Mutating an antibody Fv against an HTH LytTR-type domain

The target is an HTH LytTR-type domain-containing protein from the Terrabacteria group.

Target sequence: MVEAYDPQEAQQAALPFKIPVRLEGKVALINPADILFADAEEGRAFLQTYEGRLPTQFTLAELEERLARSGFFRAHRSYLVNLQHVKEVIPYTRNSFSLRLDDAENTEIPLSKSAAGELRALLGY

Starting Fv, with heavy and light chains each numbered sequentially: VH: EVQLVQSGAEVKKPGASVKVSCKASGYTFTSDDMHWVRQAPGQGLEWIGGIDPGDGEAFYRRKFQGRVTMTADTSTSTVYMELSSLRSEDTAVYYCAREDDDDHSFDYWGQGTLVTVSS VL: DVQVTQSPSSLSASVGDRVTITCRSSESPDPRSRFQPVSWYLHKPGKAPQLLIYEVSHRASGVPDRFSGSGSGTDFTLTISSLQPEDFATYYCQQHLGDLYTFGQGTKVEIK

Predicted complex (target, then binder):
């Protein structure tokens, strides 16, 4: 049973690490598993979910800290990606790489040179 | 406040070697590759090669393979480029330039070092 | 080998003119990726080169919005919408393909 494998960690991650997003008339609590990536635009951080792009009250650095135990990785100064949704690392040039996500759009996220080295070390490839 | 400060002008005879330094400040030295670009009189910019100061791995344009050596000293945040077997065609202004970690552009440049090769 | 060719090699223009410089490479980026490593630099005599545009179309910090970049595949363009006296310089495009960082031959812009 996969769900019994780590029920305490999953429950703790959901409660302390859900991301509050203010929507008109409510606050939505977003599960990290539903987030493909976060990005920064004009000083604001946004969450890309399967159901849409959501503004947040957080900086990308604050989101990185909140999502640190949920499999998120700082791929680029402007992108924080959920590694559970990454299917490939695509070489582009000598020092340029991208991450292809497993969503329907096959979204590509840029990977900095330093992040490429960190990801290689983290994943063992 | 990123600054790249290069060593001073050099005058060399054909067949000699020259070693130009580039001291970096204002950022984490090992986070970004450092490149060398030259411009001979009346000519355009020409890329020579680069180095990853984090692991010391250097990579060179084929034209310069065998004549150029790039090294990095992390204790002084300094990159060096040594060009050997100098010819008059190597007379140029030599620039160091930092490759930005995220977008791979050369975002900061040194002031340039004139190397003159004359008999 | 990657070849990068700019056009024109030189031009003269008046303050206020719209200036267009083109850059063509012999190779295009990896088709599996949408990112394109094309940069534009300004170089004045006696000064270090200055980054203007990275990744085809993004202005570097502090670069005026009269500078813009565009293009795809093997063909790229730098545009100066209203030329200013401080814009006389030589402009270089650069591509980073494979292990090579290749500059175009440069375009000298002279102000009348």
């Amino acid at each position: 049973m996969v769900e019994a494998y780590d029920p305490q960690e999953a429950q703790q991650a959901a409660l302390p690490f859900k991301i509050p997003v203010r929507l008109e008339g409510k606050v939505a609590l977003i599960n990290p598993a539903d987030i493909l990536f976060a990005d920064a635009e004009e000083g604001r951080a946004f969450l890309q979910t399967y159901e849409g792009r959501l503004p947040t009250q957080f900086t990308l650095a604050e989101l990185e800290e909140r999502l640190a135990r949920s499999g998120f990785f700082r791929a680029h100064r402007s992108y924080l990606v959920n590694l559970q949704h990454v299917k490939e690392v695509i070489p582009y040039t000598r020092n340029s790489f991208s991450l292809r996500l497993d969503d329907a759009e096959n979204t590509e996220i840029p990977l900095s040179k330093s992040a490429a080295g960190e990801l290689r070390a983290l994943l063992g490839y | 406040e990123v600054q790249l400060v290069q060593s001073g002008a050099e005058v060399k005879k054909p067949g000699a070697s020259v070693k130009v330094s580039c001291k970096a400040s204002g950022y984490t030295f090992t986070s970004d590759d450092m490149h060398w670009v030259r411009q001979a009189p009346g000519q355009g910019l020409e890329w020579i090669g680069g180095i990853d100061p984090g692991d010391g791995e250097a990579f060179y344009r084929r034209k310069f393979q065998g004549r150029v050596t790039m090294t990095a000293d992390t204790s002084t945040s300094t990159v060096y480029m040594e060009l050997s077997s100098l010819r008059s065609e190597d007379t140029a202004v030599y620039y160091c330039a930092r490759e930005d970690d995220d977008d791979h552009s050369f975002d900061y440049w040194g002031q340039g070092t004139l190397v003159t090769v004359s008999s | 080998d990657v070849q990068v060719t700019q056009s024109p090699s030189s031009l003269s223009a008046s303050v206020g003119d719209r200036v267009t410089i083109t850059c063509r490479s012999s190779e295009s980026p990896d088709p599996r990726s949408r990112f394109q490593p094309v940069s534009w630099y300004l170089h004045k005599p006696g000064k270090a080169p200055q980054l203007l545009i990275y990744e085809v179309s993004h202005r570097a910090s502090g670069v005026p919005d009269r500078f813009s970049g565009s293009g795809s595949g093997t063909d790229f363009t730098l545009t100066i919408s209203s030329l200013q006296p401080e814009d006389f310089a030589t402009y270089y495009c650069q591509q980073h393909l494979g292990d090579l960082y290749t500059f175009g031959q440069g375009t000298k812009v002279e102000i009348k």

All structures and binding effects here are predicted by computation, and none was measured at the bench.

The first variant, heavy D101Y/D102Q, is predicted to bind far more weakly than the starting design. Originally, heavy Asp101 hydrogen bonds to target Ser112, Ser114 and the Lys113 backbone, while heavy Asp102 forms a salt bridge with target Arg77. The variant cannot be placed reliably on the target, so its contacts are unknown, but stripping acids from beside this basic patch is a plausible cause. The starting design remains the current lead.

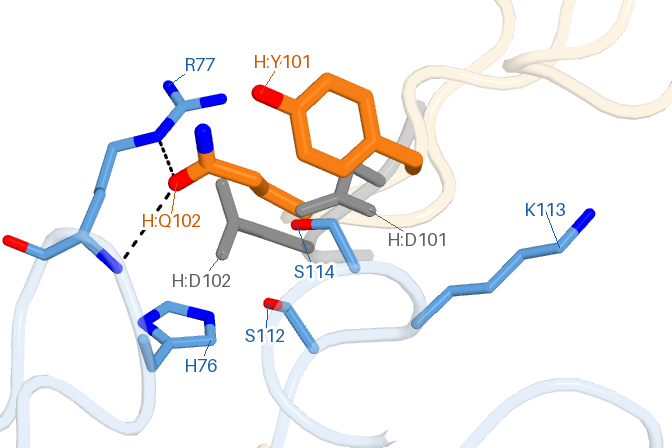
Heavy D101Y/D102Q with target His76, Arg77, Ser112, Lys113 and Ser114, showing old side chains in gray, new ones in orange and target residues in blue. In every panel, a dashed line is a polar contact in that particular model; the text follows the consensus of the predictions, so the two can differ.

Heavy D101F with light R32M lowers predicted affinity. Light Arg32 had a backbone hydrogen bond to target Arg100, and again no dependable pose shows what follows. Both variants so far put an aromatic ring in place of heavy Asp101, which suggests that the target serines prefer a small polar partner, although neither isolates that mutation.

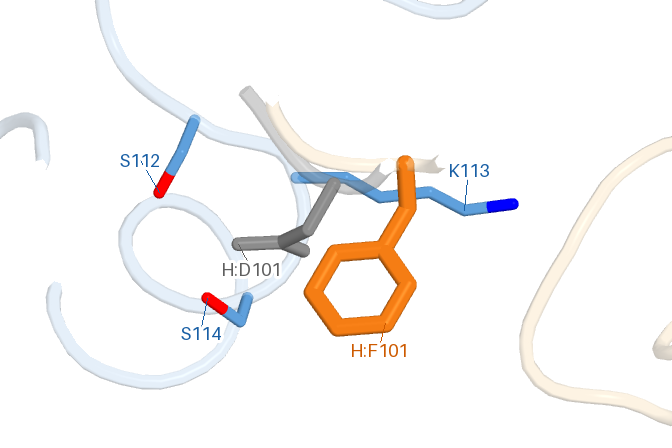
Heavy D101F beside target Ser112, Lys113 and Ser114.

Light H96I leaves predicted binding about unchanged. The histidine hydrogen bonds to target Thr93 and rests against both it and Asn95, whereas isoleucine keeps only the Thr93 packing. That hydrogen bond appears dispensable, but with no gain the mutation is dropped.

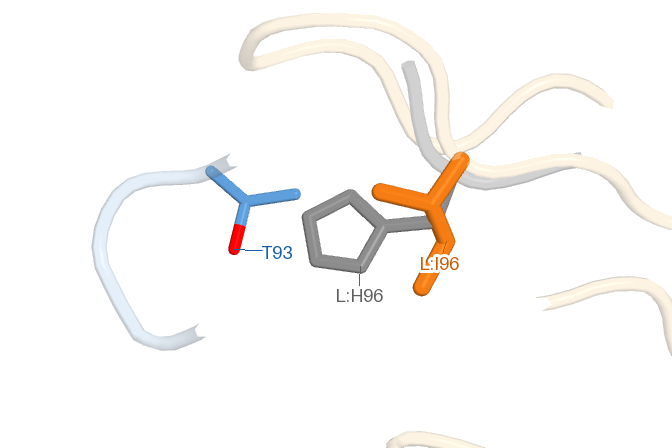
Light H96I at target Thr93, with the old binder overlaid on the new pose.

With light Y54W, predicted affinity is much the same. This framework tyrosine only grazes target Arg77, and the larger tryptophan lies against it. Light Pro37 meanwhile loses contact with target Tyr92, which may offset the gain.

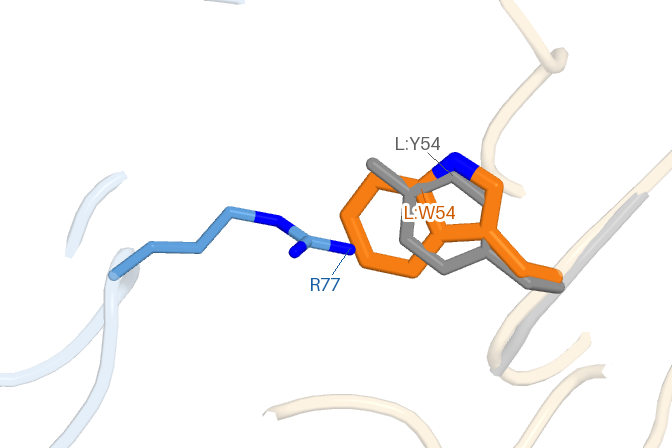
Light Y54W at target Arg77, with the old binder overlaid on the new pose.

Heavy D102L is predicted to bind more weakly. Leucine still sits against target His76, Arg77 and Ser112, but it cannot make aspartate's salt bridge or its hydrogen bond to the Arg77 backbone, and the binder shifts. A bulky hydrophobic side chain probably suits this polar site poorly.

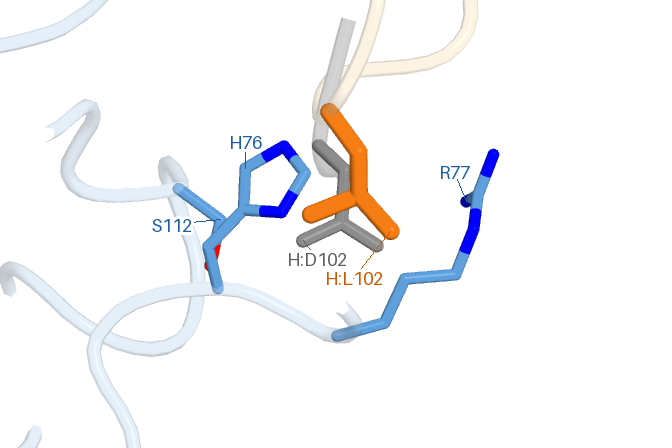
Heavy D102L among target His76, Arg77 and Ser112.

Heavy F59Q makes little difference to predicted binding. Glutamine lies against target Arg94 as phenylalanine did, although the pose moves. This CDR-H2 contact does not seem to require a ring.

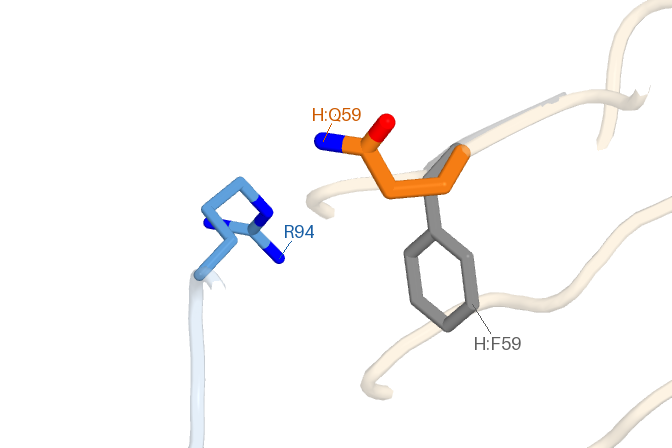
Heavy F59Q at target Arg94, with the old binder overlaid on the new pose.

For heavy D102S, predicted affinity is level with the current lead. Serine keeps contact with target His76 and gives up Arg77 and Ser112, while the shifted pose lets light Arg32 form a salt bridge with target Glu108. Serine and leucine both lose the Arg77 salt bridge, so that loss alone is unlikely to explain leucine's penalty.

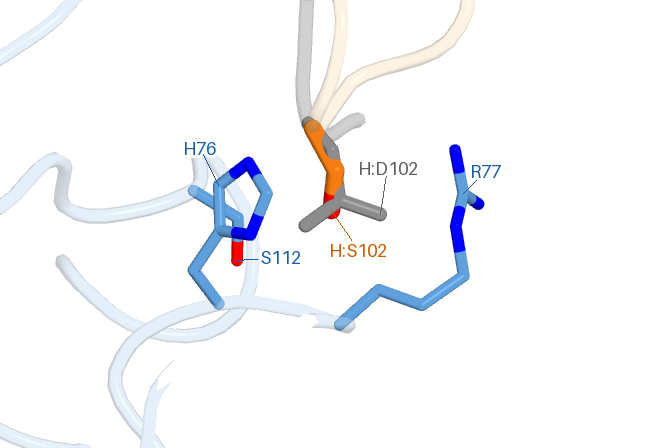
Heavy D102S among target His76, Arg77 and Ser112.

Heavy D103S leaves predicted binding essentially unchanged. The salt bridge to target Arg77 becomes a glancing contact, and the binder moves. Neighboring heavy Asp100 and Asp102 also pair with that arginine in the current lead, so these acids may be partly redundant.

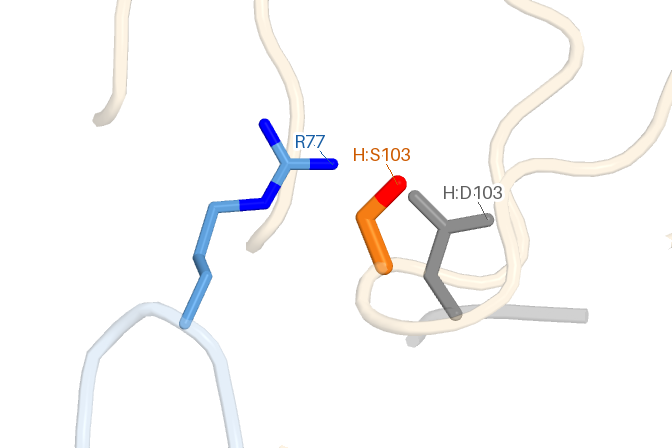
Heavy D103S next to target Arg77.

Heavy E99H is predicted to bind about as tightly as the current lead. Glutamate only brushes target Asn95, and histidine has no lasting contact. In the altered pose, target Lys113 trades its salt bridges with heavy Asp33 and Asp52 for one with heavy Asp101, hinting that the acidic loops can hold it in different ways.

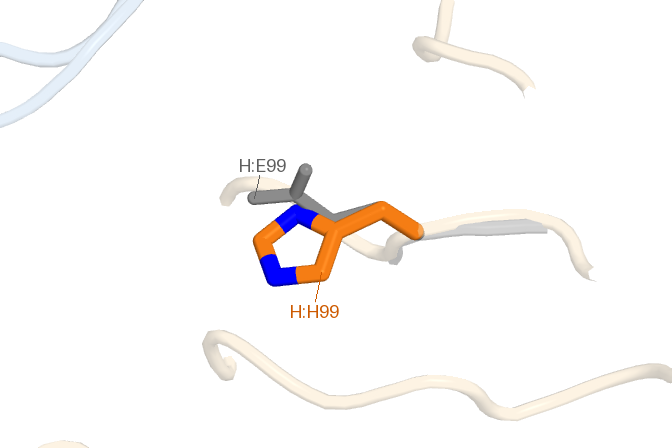
Heavy E99H, with the old binder overlaid on the new pose and no target residue near enough to draw.

Combining heavy E99Y with light R32Q yields no real change in predicted affinity. Tyrosine finds no steady partner, and glutamine only skims target Arg100 and Glu108, without the former backbone hydrogen bond to Arg100. Heavy His104 gains packing against target Tyr92 and Thr93 while heavy Asp100 loses its Arg77 salt bridge, perhaps an even trade.

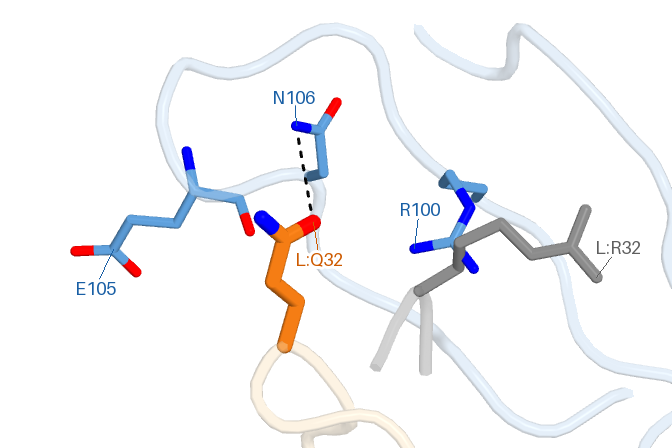
Light R32Q near target Arg100, Glu105 and Asn106, with the old binder overlaid on the new pose.

Heavy D32N is predicted to bind more tightly and becomes the current lead. This CDR-H1 aspartate had no stable target contact, and asparagine scarcely reaches target Lys113, so local contacts do not explain the gain. The pose shifts, giving light Arg32 a backbone hydrogen bond with target Glu108 and light Arg34 a salt bridge with target Asp39. Removing a charge from the crowded acidic heavy loops may help them settle.

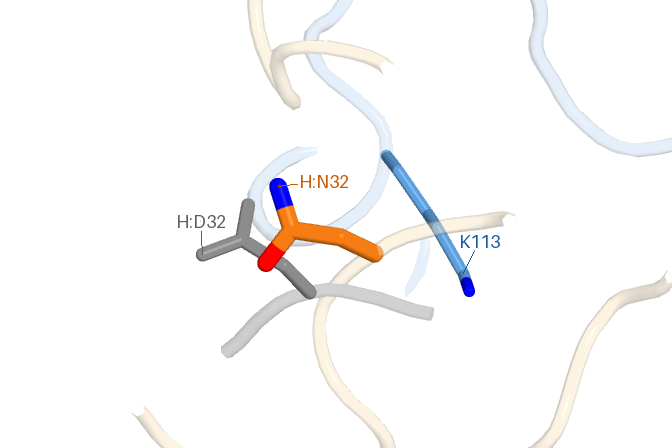
Heavy D32N near target Lys113.

On this new background, light F35Y/G98H leaves predicted binding where it was. Tyrosine contacts target Tyr92 and Pro110 just as phenylalanine did, with no evident use for its hydroxyl. Light Gly98 was only marginally touching target Tyr92 and Thr93, and histidine makes no persistent contact.

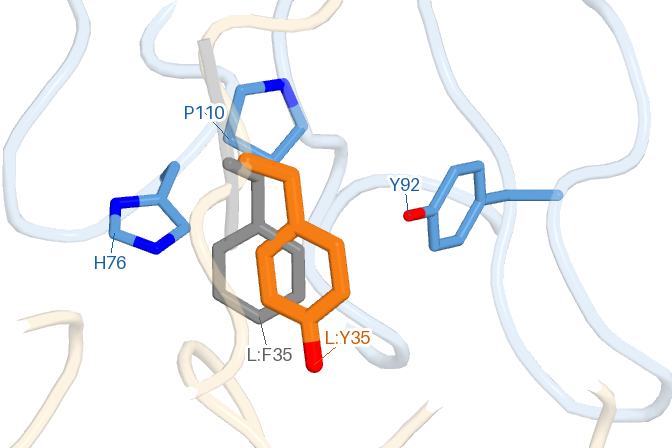
Light F35Y with target His76, Tyr92 and Pro110.

Light L97V has about the same predicted affinity as the current lead. Neither side chain at this CDR-L3 position engages the target steadily, which fits the neutral result.

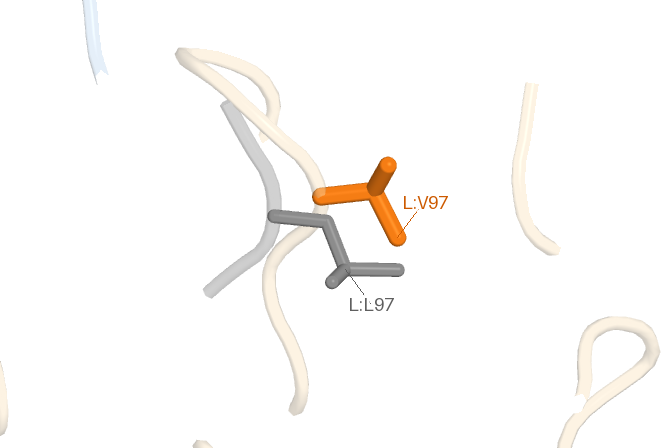
Light L97V, with no target residue near enough to draw.

With light F35I, predicted affinity is far higher, and the mutation joins heavy D32N in the current lead. Isoleucine keeps the packing against target Tyr92 and Pro110 and adds Glu108. Elsewhere, heavy His104 meets target Tyr92 and light Arg32 meets Glu105, although light Arg34 loses its Asp39 salt bridge. A branched aliphatic side chain probably fits this CDR-L1 site better than a flat ring.

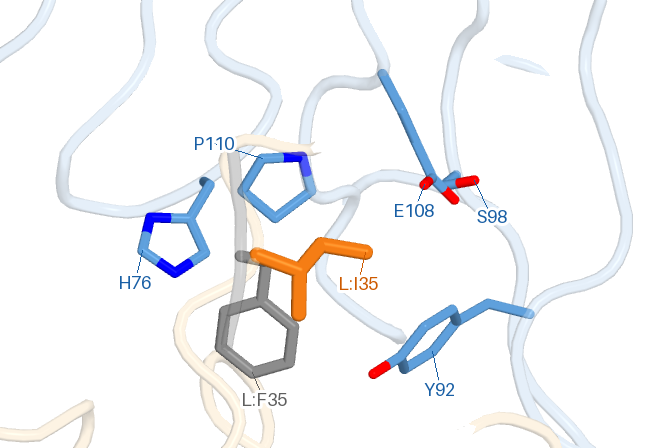
Light F35I with target His76, Tyr92, Ser98, Glu108 and Pro110.

Heavy S31D together with light L100D improves predicted binding, and both are carried into the current lead. Light Leu100 had no steady contact, whereas aspartate there forms a salt bridge with target Arg94, which also gains a hydrogen bond to the heavy Tyr60 backbone. Heavy position 31 stays at the fringe of target Lys113. The new salt bridge is an appealing explanation, but neither mutation is tested alone.

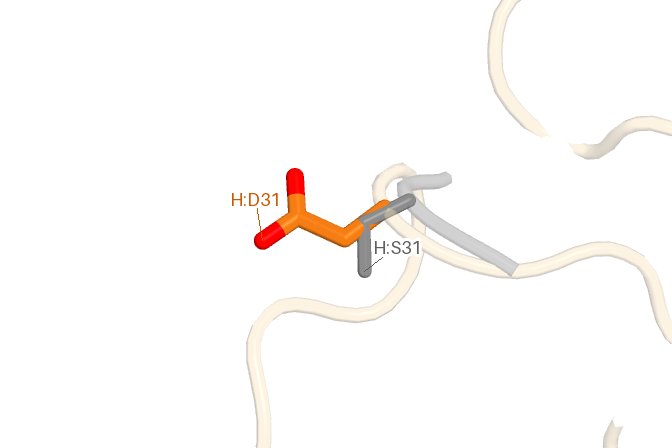
Heavy S31D, with no target residue near enough to draw.

Light I35V reduces predicted binding, so isoleucine stays. Valine, one carbon smaller, still touches target Tyr92 and Pro110 but no longer reaches Glu108, and light Glu55 loses a salt bridge to target Arg77. Taken with the aromatic residues seen here, this suggests that both shape and reach matter.

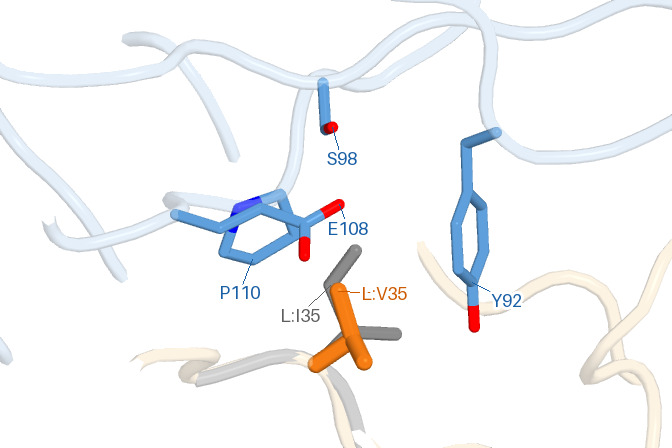
Light I35V with target Tyr92, Ser98, Glu108 and Pro110.

Light R32T/R34T is predicted to bind more weakly. The arginines sit close to like charges, target Arg100 and Arg53 respectively, and threonine removes that repulsion. However, light Thr32 loses the backbone hydrogen bond with target Glu108 while gaining one to Glu105, and light Thr34 keeps target Tyr79 and Glu108 but loses Phe37. The salt bridge from light Glu55 to target Arg77 also goes. The long side chains may contribute more than their charge costs, though their effects cannot be separated.

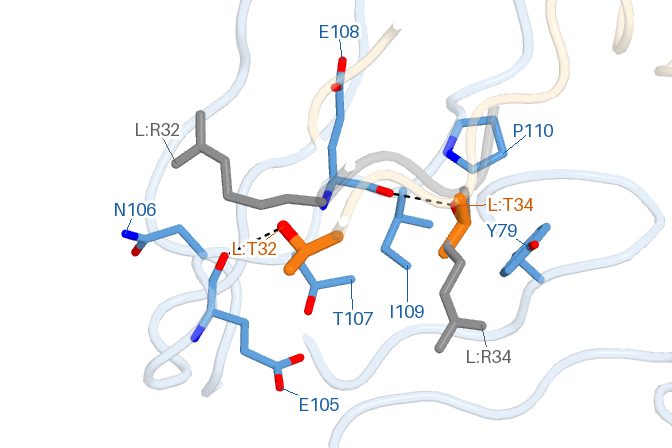
Light R32T/R34T with target Tyr79 and the stretch from Glu105 to Pro110.

The best design overall carries heavy S31D/D32N and light F35I/L100D. Its predicted affinity is far higher than that of the starting design, and its interface is modelled with confidence.

Final sequence: VH: EVQLVQSGAEVKKPGASVKVSCKASGYTFTDNDMHWVRQAPGQGLEWIGGIDPGDGEAFYRRKFQGRVTMTADTSTSTVYMELSSLRSEDTAVYYCAREDDDDHSFDYWGQGTLVTVSS VL: DVQVTQSPSSLSASVGDRVTITCRSSESPDPRSRIQPVSWYLHKPGKAPQLLIYEVSHRASGVPDRFSGSGSGTDFTLTISSLQPEDFATYYCQQHLGDDYTFGQGTKVEIK

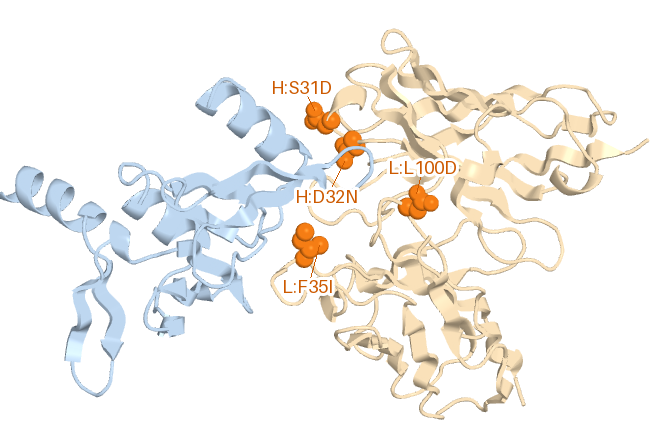
The final complex, with the target in pale blue, the binder in pale orange and side chains that differ from the start as orange spheres.

The predictions favor a binder that meets this target's basic residues with acids. Heavy Asp33 and Asp52 pair with target Lys113, light Asp100 with Arg94, and heavy Asp100, Asp102 and Asp103 join light Glu55 around Arg77. Heavy Asp101, which hydrogen bonds to target Ser114, looks worth keeping, while heavy position 102 or 103 tolerated serine in the starting design. More acid is not always favored, since heavy position 32, at the edge of the interface, does better as asparagine.

On the light chain, the predictions favor isoleucine at position 35 against target Tyr92, Glu108 and Pro110, along with arginines at 32 and 34, whose backbones pair with that of target Glu108. They argue against valine or an aromatic ring at light 35, shortening both of those arginines to threonine, and leucine at heavy 102. Aromatic residues at heavy 101 also look best avoided, although that evidence comes only from paired mutations.